The target is a DUF6998 domain-containing protein from Agrobacterium, and the sequence shown may be just one domain of it. Its binding site spans loops, strands and part of a helix.

Target sequence: MIGGPVTRHKLPEEIRALIHARNMLRNRFKHHDLSFTLDGNLVGDLGEAVAAELFGLKLVPTRAFKAVDAYDTENRSVQIKASGRGKTFAFTHSELCADRLIALIFDYENEEVEVVYDGEYRAAISRLPDTWDGQKSVSVHFLRTLKR

Starting minibinder, 76 residues: QLKFDFGEELNPKNMTPEKLKKNLEKMIEEVRELGMKDYIEEAAAVALEFREDYPPEYHKYFDEAVRILKELAAQQ

Here is the predicted structure of the unmutated complex.
Amino acid sequence: MIGGPVTRHKLPEEIRALIHARNMLRNRFKHHDLSFTLDGNLVGDLGEAVAAELFGLKLVPTRAFKAVDAYDTENRSVQIKASGRGKTFAFTHSELCADRLIALIFDYENEEVEVVYDGEYRAAISRLPDTWDGQKSVSVHFLRTLKR
Amino acid sequence: QLKFDFGEELNPKNMTPEKLKKNLEKMIEEVRELGMKDYIEEAAAVALEFREDYPPEYHKYFDEAVRILKELAAQQ
């Protein structure tokens, strides 16, 4: 029987070039307390672009709901999360949450992306309270336990 | 449900030994009160992962927390 989808993917050439440059900065300035982590809007955009390519998603050009980044080929709403640090993902509470969560971790050393979680959004946040203010984190460890 | 926020409470930015010890004790107390093995095991795994973001002088606090958590998990 065919196994599940591949969870690690080589990144597009342009993203690998960006990561290579980031790794060179880390090495050049390794004496300082600087991480050069891909973060903020950049890591988010990279995550959305990669997920759209991998899963055939239609990105929402202007967000209609703050918790929805895309729609998949079955018309499910999708939130995409990407991290360059790879330990936790932050979630903002929403009354109307996505159907599906795709969570990605960028692997700087191998210039790859890992799909840590692709599944029901509600299952991913099941450890969090029913409501909360601001952001709360979910561990990558927990997300990995959901995908057997 | 966890009230402890791993990403916020274990962030190495501007961390001090006193604050780290306090945060790890808070984490341990919460998962002890929950009394669920999988929560305790998650806390131990996450503590080990965040340990790697810290200089060696902080590692003893994580190592002690992990020891306590593994012992607690075995009791569940």

The site includes the target's Lys87, Thr88, Arg127 and much of the stretch from Lys136 to His141. The binder faces it with its N-terminal loop and second helix. All structures here are computer models, and every outcome is a prediction, not a measurement. Each candidate is built from, and compared with, the current lead, initially the starting design. Mutations always refer to the binder.

Problem. The binder's loop residue Leu10 has no steady contact with the target. What does L10E do?

Solution. It is predicted to diminish binding greatly, and no reliable complex emerges. Since the leucine had no steady target contact to lose, the contacts do not explain this.

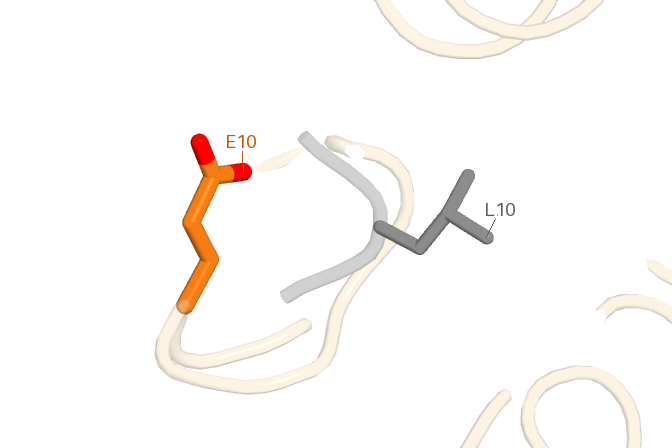
L10E, with no target residue near enough to draw; close-ups show old side chains in gray, new ones in orange and target residues in blue. In every panel, a dashed line is a polar contact in that particular model; a bond that most other predictions lack is treated as absent in the text.

Problem. Binder Asp5 rests against target Lys136 and hydrogen-bonds to the backbone and side chain of Ser137. In helix 2, Glu49 touches target Lys87, and Phe50 touches Lys87 and Thr88. How do D5N, E49Q and F50L fare together?

Solution. The modelled interface deteriorates sharply, leaving the binder's placement uncertain. Removing negative charge near the lysines may hurt, as may losing the aromatic ring, but these effects cannot be separated.

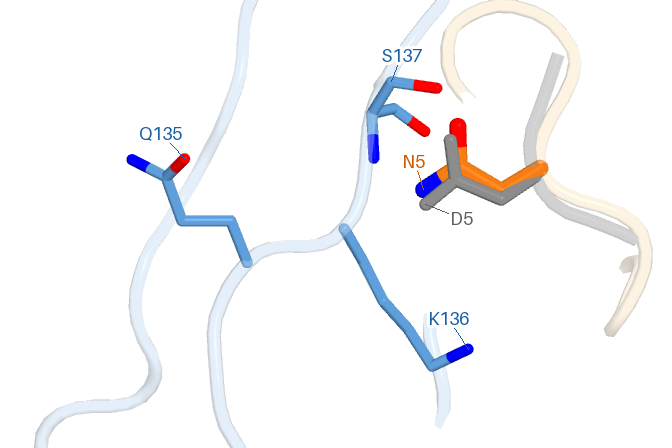
D5N beside target Gln135, Lys136 and Ser137.

Problem. Binder Glu42, in helix 2, forms a salt bridge with target Arg127, hydrogen-bonds to Ser139 and lies against His141. What follows from E42V combined with D5A and E49R?

Solution. The calculation strongly disfavors the set and finds no dependable arrangement. Alanine and valine side chains cannot hydrogen-bond, and arginine puts positive charge near target Lys87. Any of these could contribute.

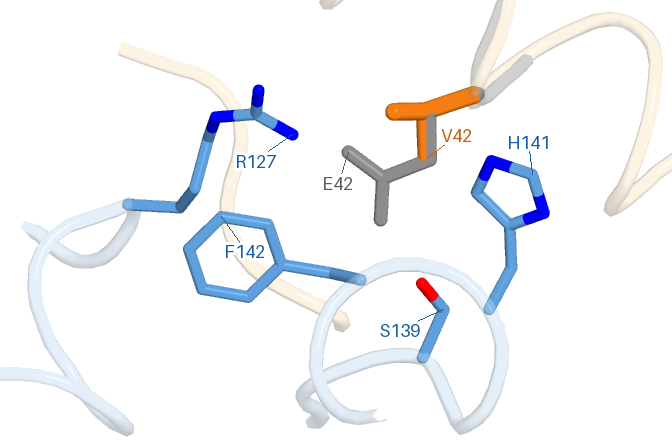
E42V near target Arg127, Ser139, His141 and Phe142.

Problem. Binder Ala45 sits against target His141. What if A45N joins D5E and F50P, at the positions facing target Ser137 and Lys87?

Solution. The predicted effect is strongly negative, with no trustworthy model of the complex. Proline may disrupt helix 2, asparagine may crowd the histidine, and glutamate may overreach the serine. None is tested alone.

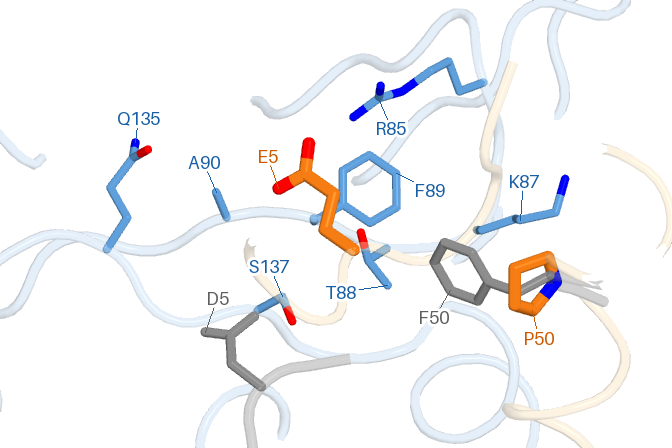
D5E and F50P, with target Lys87, Thr88 and Ser137 among the residues drawn.

Problem. E42Q swaps the acid that pairs with target Arg127 for an amide of similar size. How does it fare alone?

Solution. It is predicted to be highly deleterious, and the binder has no well-defined position. Glutamine can still hydrogen-bond but cannot form a salt bridge, so the negative charge probably matters here.

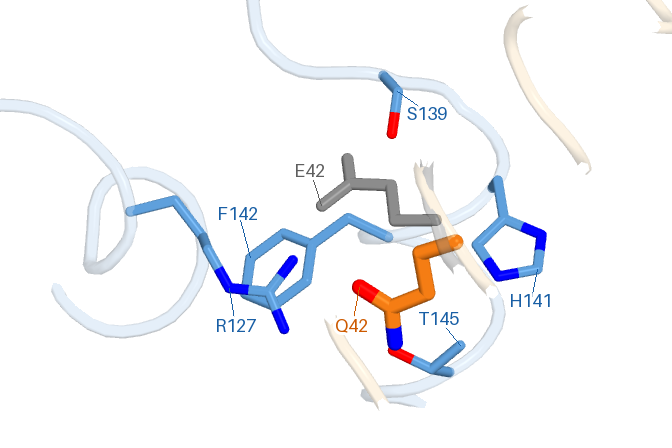
E42Q alongside target Arg127, Ser139 and His141.

Problem. Binder Tyr39, in helix 2, leans on target Arg127. What results from Y39F, together with E49V and F50R at the Lys87 patch?

Solution. Predicted binding falls steeply, and the docking becomes unreliable. Trading an acid and an aromatic ring for valine and arginine plausibly suits a lysine poorly. The role of the tyrosine's hydroxyl remains unresolved.

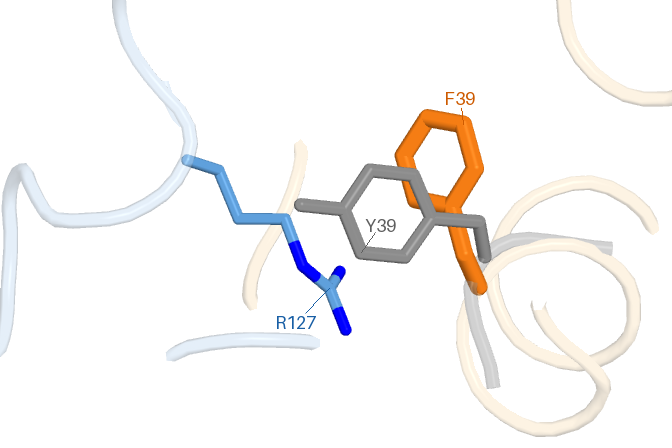
Y39F next to target Arg127.

Problem. Gln1, at the binder's tip, touches target Arg127 and Pro129. What is the effect of Q1K?

Solution. It is predicted to be neutral, so the current lead stays. Lys1 hydrogen-bonds to the backbone of target Ser126 and rests on Leu128 and Pro129. A chain end may be mobile enough that such contacts add little.

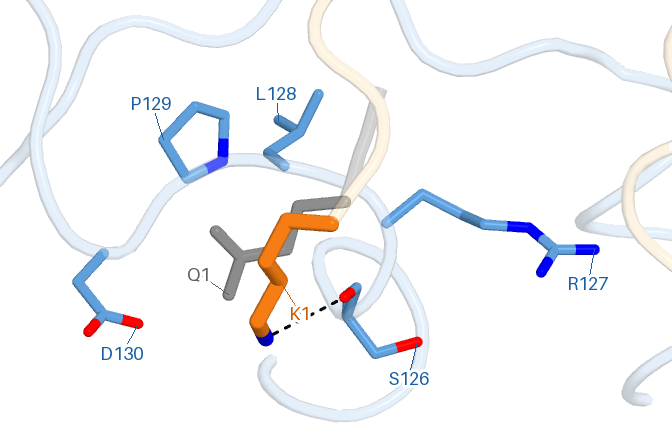
Q1K beside the target stretch from Ser126 to Asp130.

Problem. D5R reverses the charge of the binder residue that meets target Lys136 and Ser137. What happens?

Solution. The mutation is heavily disfavored by the calculation, which cannot place the binder with confidence. Arginine probably cannot reproduce the short aspartate's hydrogen bonds, and the lysine may also repel it.

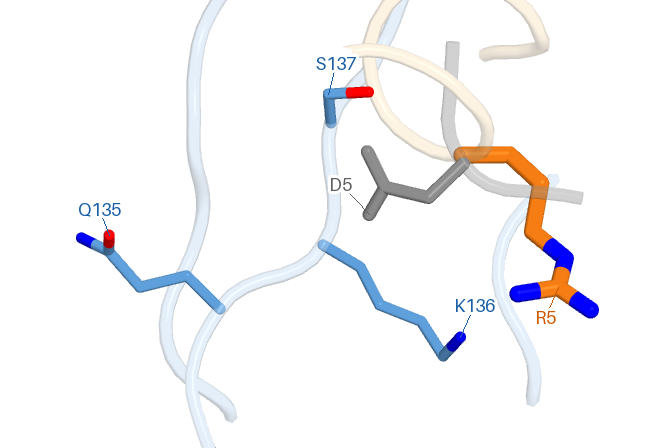
D5R near target Gln135, Lys136 and Ser137.

Problem. Binder Leu2 makes a backbone-to-backbone hydrogen bond with target Arg127. How does L2T fare with D5N and E42D, which alter the partners of target Ser137 and Arg127?

Solution. The trio is predicted to diminish binding severely, and no convincing complex forms in the model. Aspartate keeps the charge at position 42 but may be too short, although either loop mutation could also be responsible.

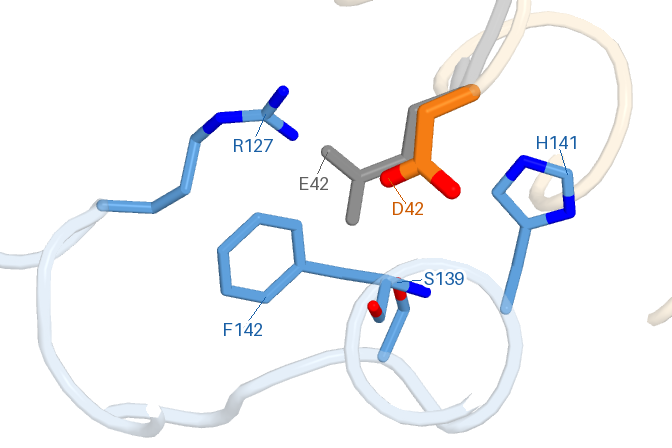
E42D with target Arg127, Ser139, His141 and Phe142.

Problem. Binder Phe6, in the loop, lies against target Ser139. What does adding a hydroxyl through F6Y do?

Solution. The modelled interface improves, and F6Y is carried into the current lead. Tyr6 only grazes target Thr88, Ser137 and Ser139. A more polar ring may suit these hydroxyl-bearing neighbours, but no new hydrogen bond appears to account for the gain.

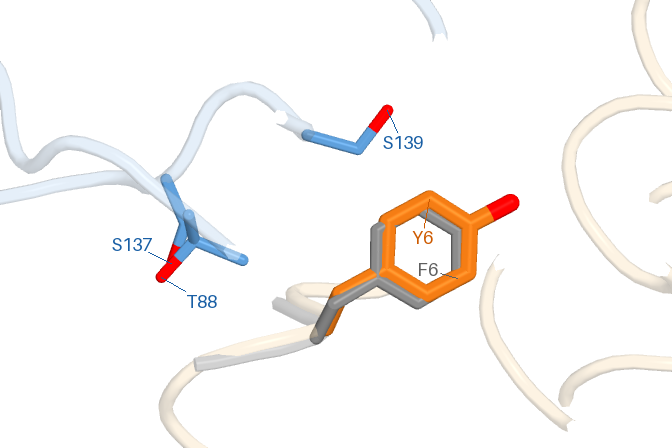
F6Y among target Thr88, Ser137 and Serine 139.

Problem. Binder Leu2, Tyr6 and Glu49 lie by target Arg127, Ser139 and Lys87, respectively. What comes of L2R, Y6H and E49I?

Solution. Their predicted effect is strongly negative, and the binding geometry is left in doubt. An added positive charge near Arg127, a smaller ring and a lost acid near Lys87 are all possible causes.

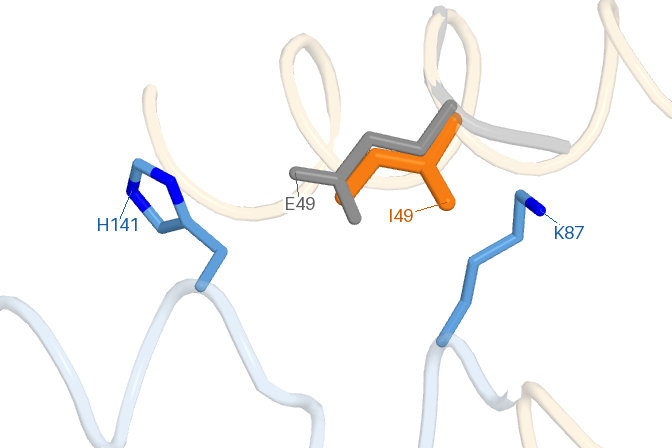
E49I near target Lys87 and His141.

Problem. Binder Asp5 still touches target Lys136 and hydrogen-bonds to Ser137. How does the uncharged, aromatic replacement D5Y fare?

Solution. The modelled interface deteriorates badly, with no secure placement. Both arginine and tyrosine are now disfavored as single mutations here, suggesting a need for a compact, negatively charged hydrogen-bond acceptor.

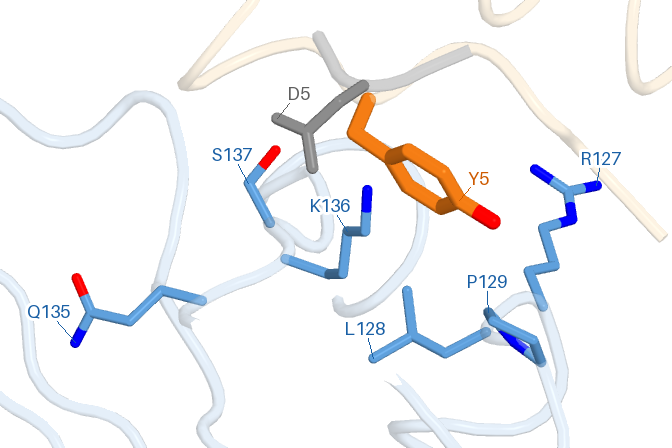
D5Y with target residues including Gln135, Lys136 and Ser137.

Problem. In the current lead, Gln1 only brushes the target from Ser126 to Asp130. What does removing its side chain with Q1G do?

Solution. It is predicted to boost binding and joins the current lead. Gly1 makes only faint contact with target Arg127, Leu128 and Pro129. The contacts offer no clear explanation, though glycine might let the chain end settle more easily.

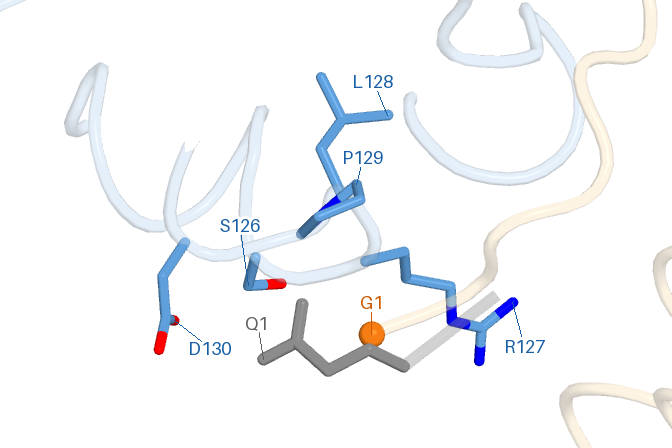
Q1G beside target Arg127, Leu128 and Pro129.

Problem. Binder Tyr39 and Glu42 both meet target Arg127, while Glu49 meets Lys87. What do Y39K, E42S and E49D do together?

Solution. They are predicted to be very deleterious, and the model settles on no reliable fit. Removing the salt bridge while placing a lysine near Arg127 probably turns attraction into repulsion. The share due to E49D is unknown.

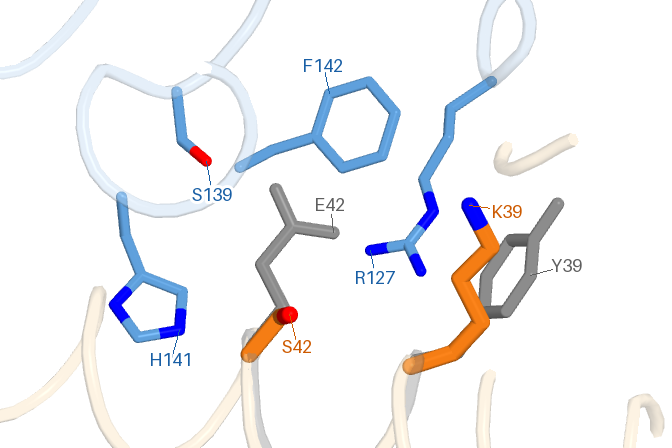
E42S and Y39K near target Arg127, Ser139 and His141.

Problem. The binder's loop residues Glu9, Leu10 and Lys13 have no persistent target contacts. How does the combination E9L, L10E and K13Q fare?

Solution. It is favored by the calculation, and all three mutations enter the current lead. Glu10 hydrogen-bonds to the backbones of target Lys87 and Thr88 and to the Thr88 side chain. Leu9 and Gln13 make no steady target contact, and binder Gly7 loses its backbone hydrogen bond to target Ser137.

L10E alone was strongly disfavored in the starting design, so context matters. The neighbouring mutations may rearrange the loop so that the glutamate reaches the target, or the earlier F6Y and Q1G may help. No single mutation can take the credit.

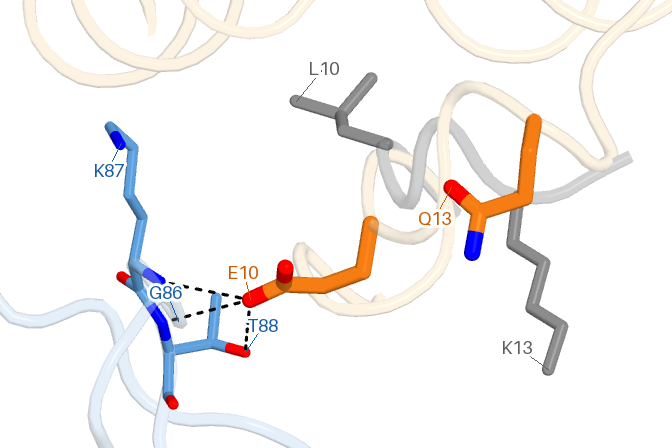
L10E and K13Q with target Gly86, Lys87 and Thr88, the old binder laid onto the new pose.

Problem. Binder Asp53, in helix 2, forms a salt bridge with target Lys87. What is the effect of D53Q?

Solution. Predicted binding is essentially unchanged, and the mutation is not kept. Gln53 rests against Lys87 and hydrogen-bonds to the backbone of target Arg85, which may offset the lost charge pairing.

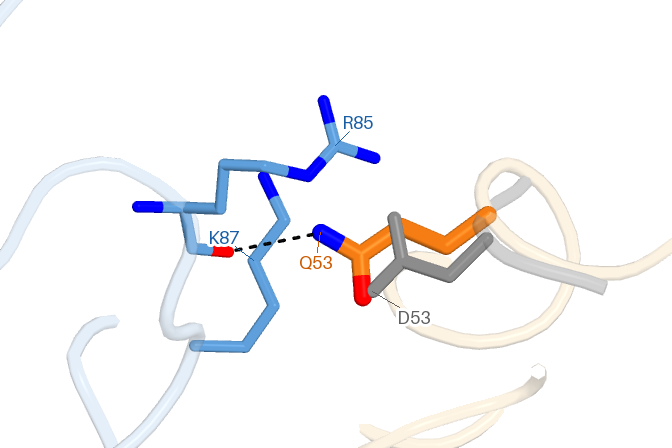
D53Q beside target Arg85 and Lys87.

Problem. E42L puts a hydrophobic side chain where glutamate meets target Arg127, Ser139 and His141. How does it fare?

Solution. The calculation strongly disfavors it and yields no credible complex. Leucine offers neither a salt bridge nor a side-chain hydrogen bond. Taken with E42Q, this suggests that filling the space is insufficient without the acid.

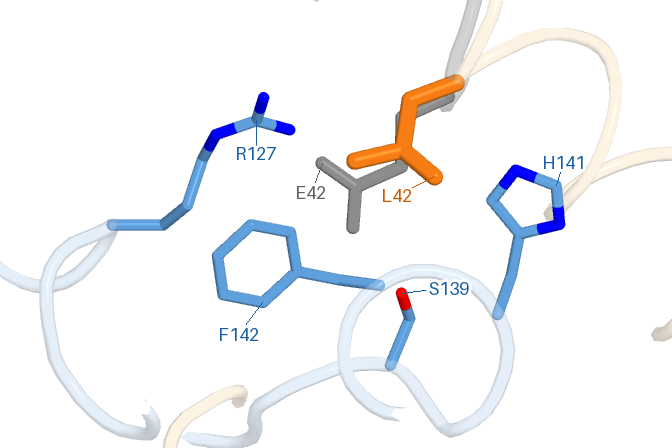
E42L near target Arg127, Ser139, His141 and Phe142.

The best design overall carries Q1G, F6Y, E9L, L10E and K13Q. It is predicted to bind far better than the starting design, and its interface is modelled with confidence.

Final sequence: GLKFDYGELENPQNMTPEKLKKNLEKMIEEVRELGMKDYIEEAAAVALEFREDYPPEYHKYFDEAVRILKELAAQQ

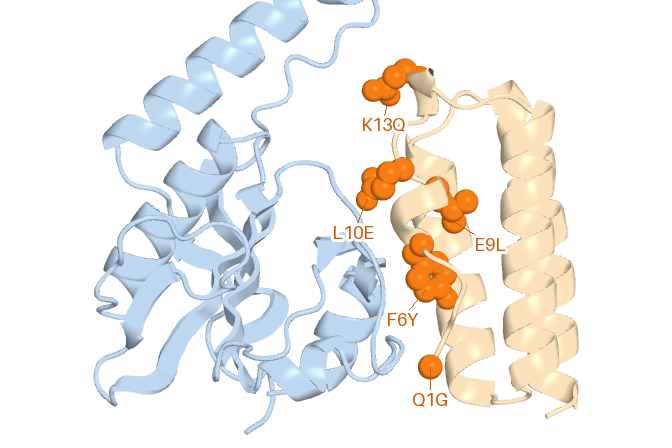
The final complex, with the target in pale blue, the binder in pale orange and side chains that differ from the start as orange spheres.

The predictions favor a binder that meets this basic, hydroxyl-rich site with well-placed acids. The clearest preferences are for Glu42, facing target Arg127, Ser139 and His141, and for Asp5, facing Lys136 and Ser137. In the loop, they also favor glycine at position 1, tyrosine at 6 against target Ser139, and Glu10 reaching Lys87 and Thr88, the last seen to help only alongside Leu9 and Gln13. The backbones of binder Leu2 and Lys3 hydrogen-bond to target Arg127 and Lys136, respectively.

Along helix 2, the final model keeps acidic Asp38 and aromatic Tyr39 at target Arg127, small Ala45 at His141, and acidic Glu49 and aromatic Phe50 at Lys87. None of these was mutated alone, so their individual importance is uncertain. Position 53 accepts aspartate or glutamine. Above all, the predictions advise against removing the charge at position 42, putting a bulky or basic side chain at position 5, and assuming that a loop mutation behaves the same in every sequence context.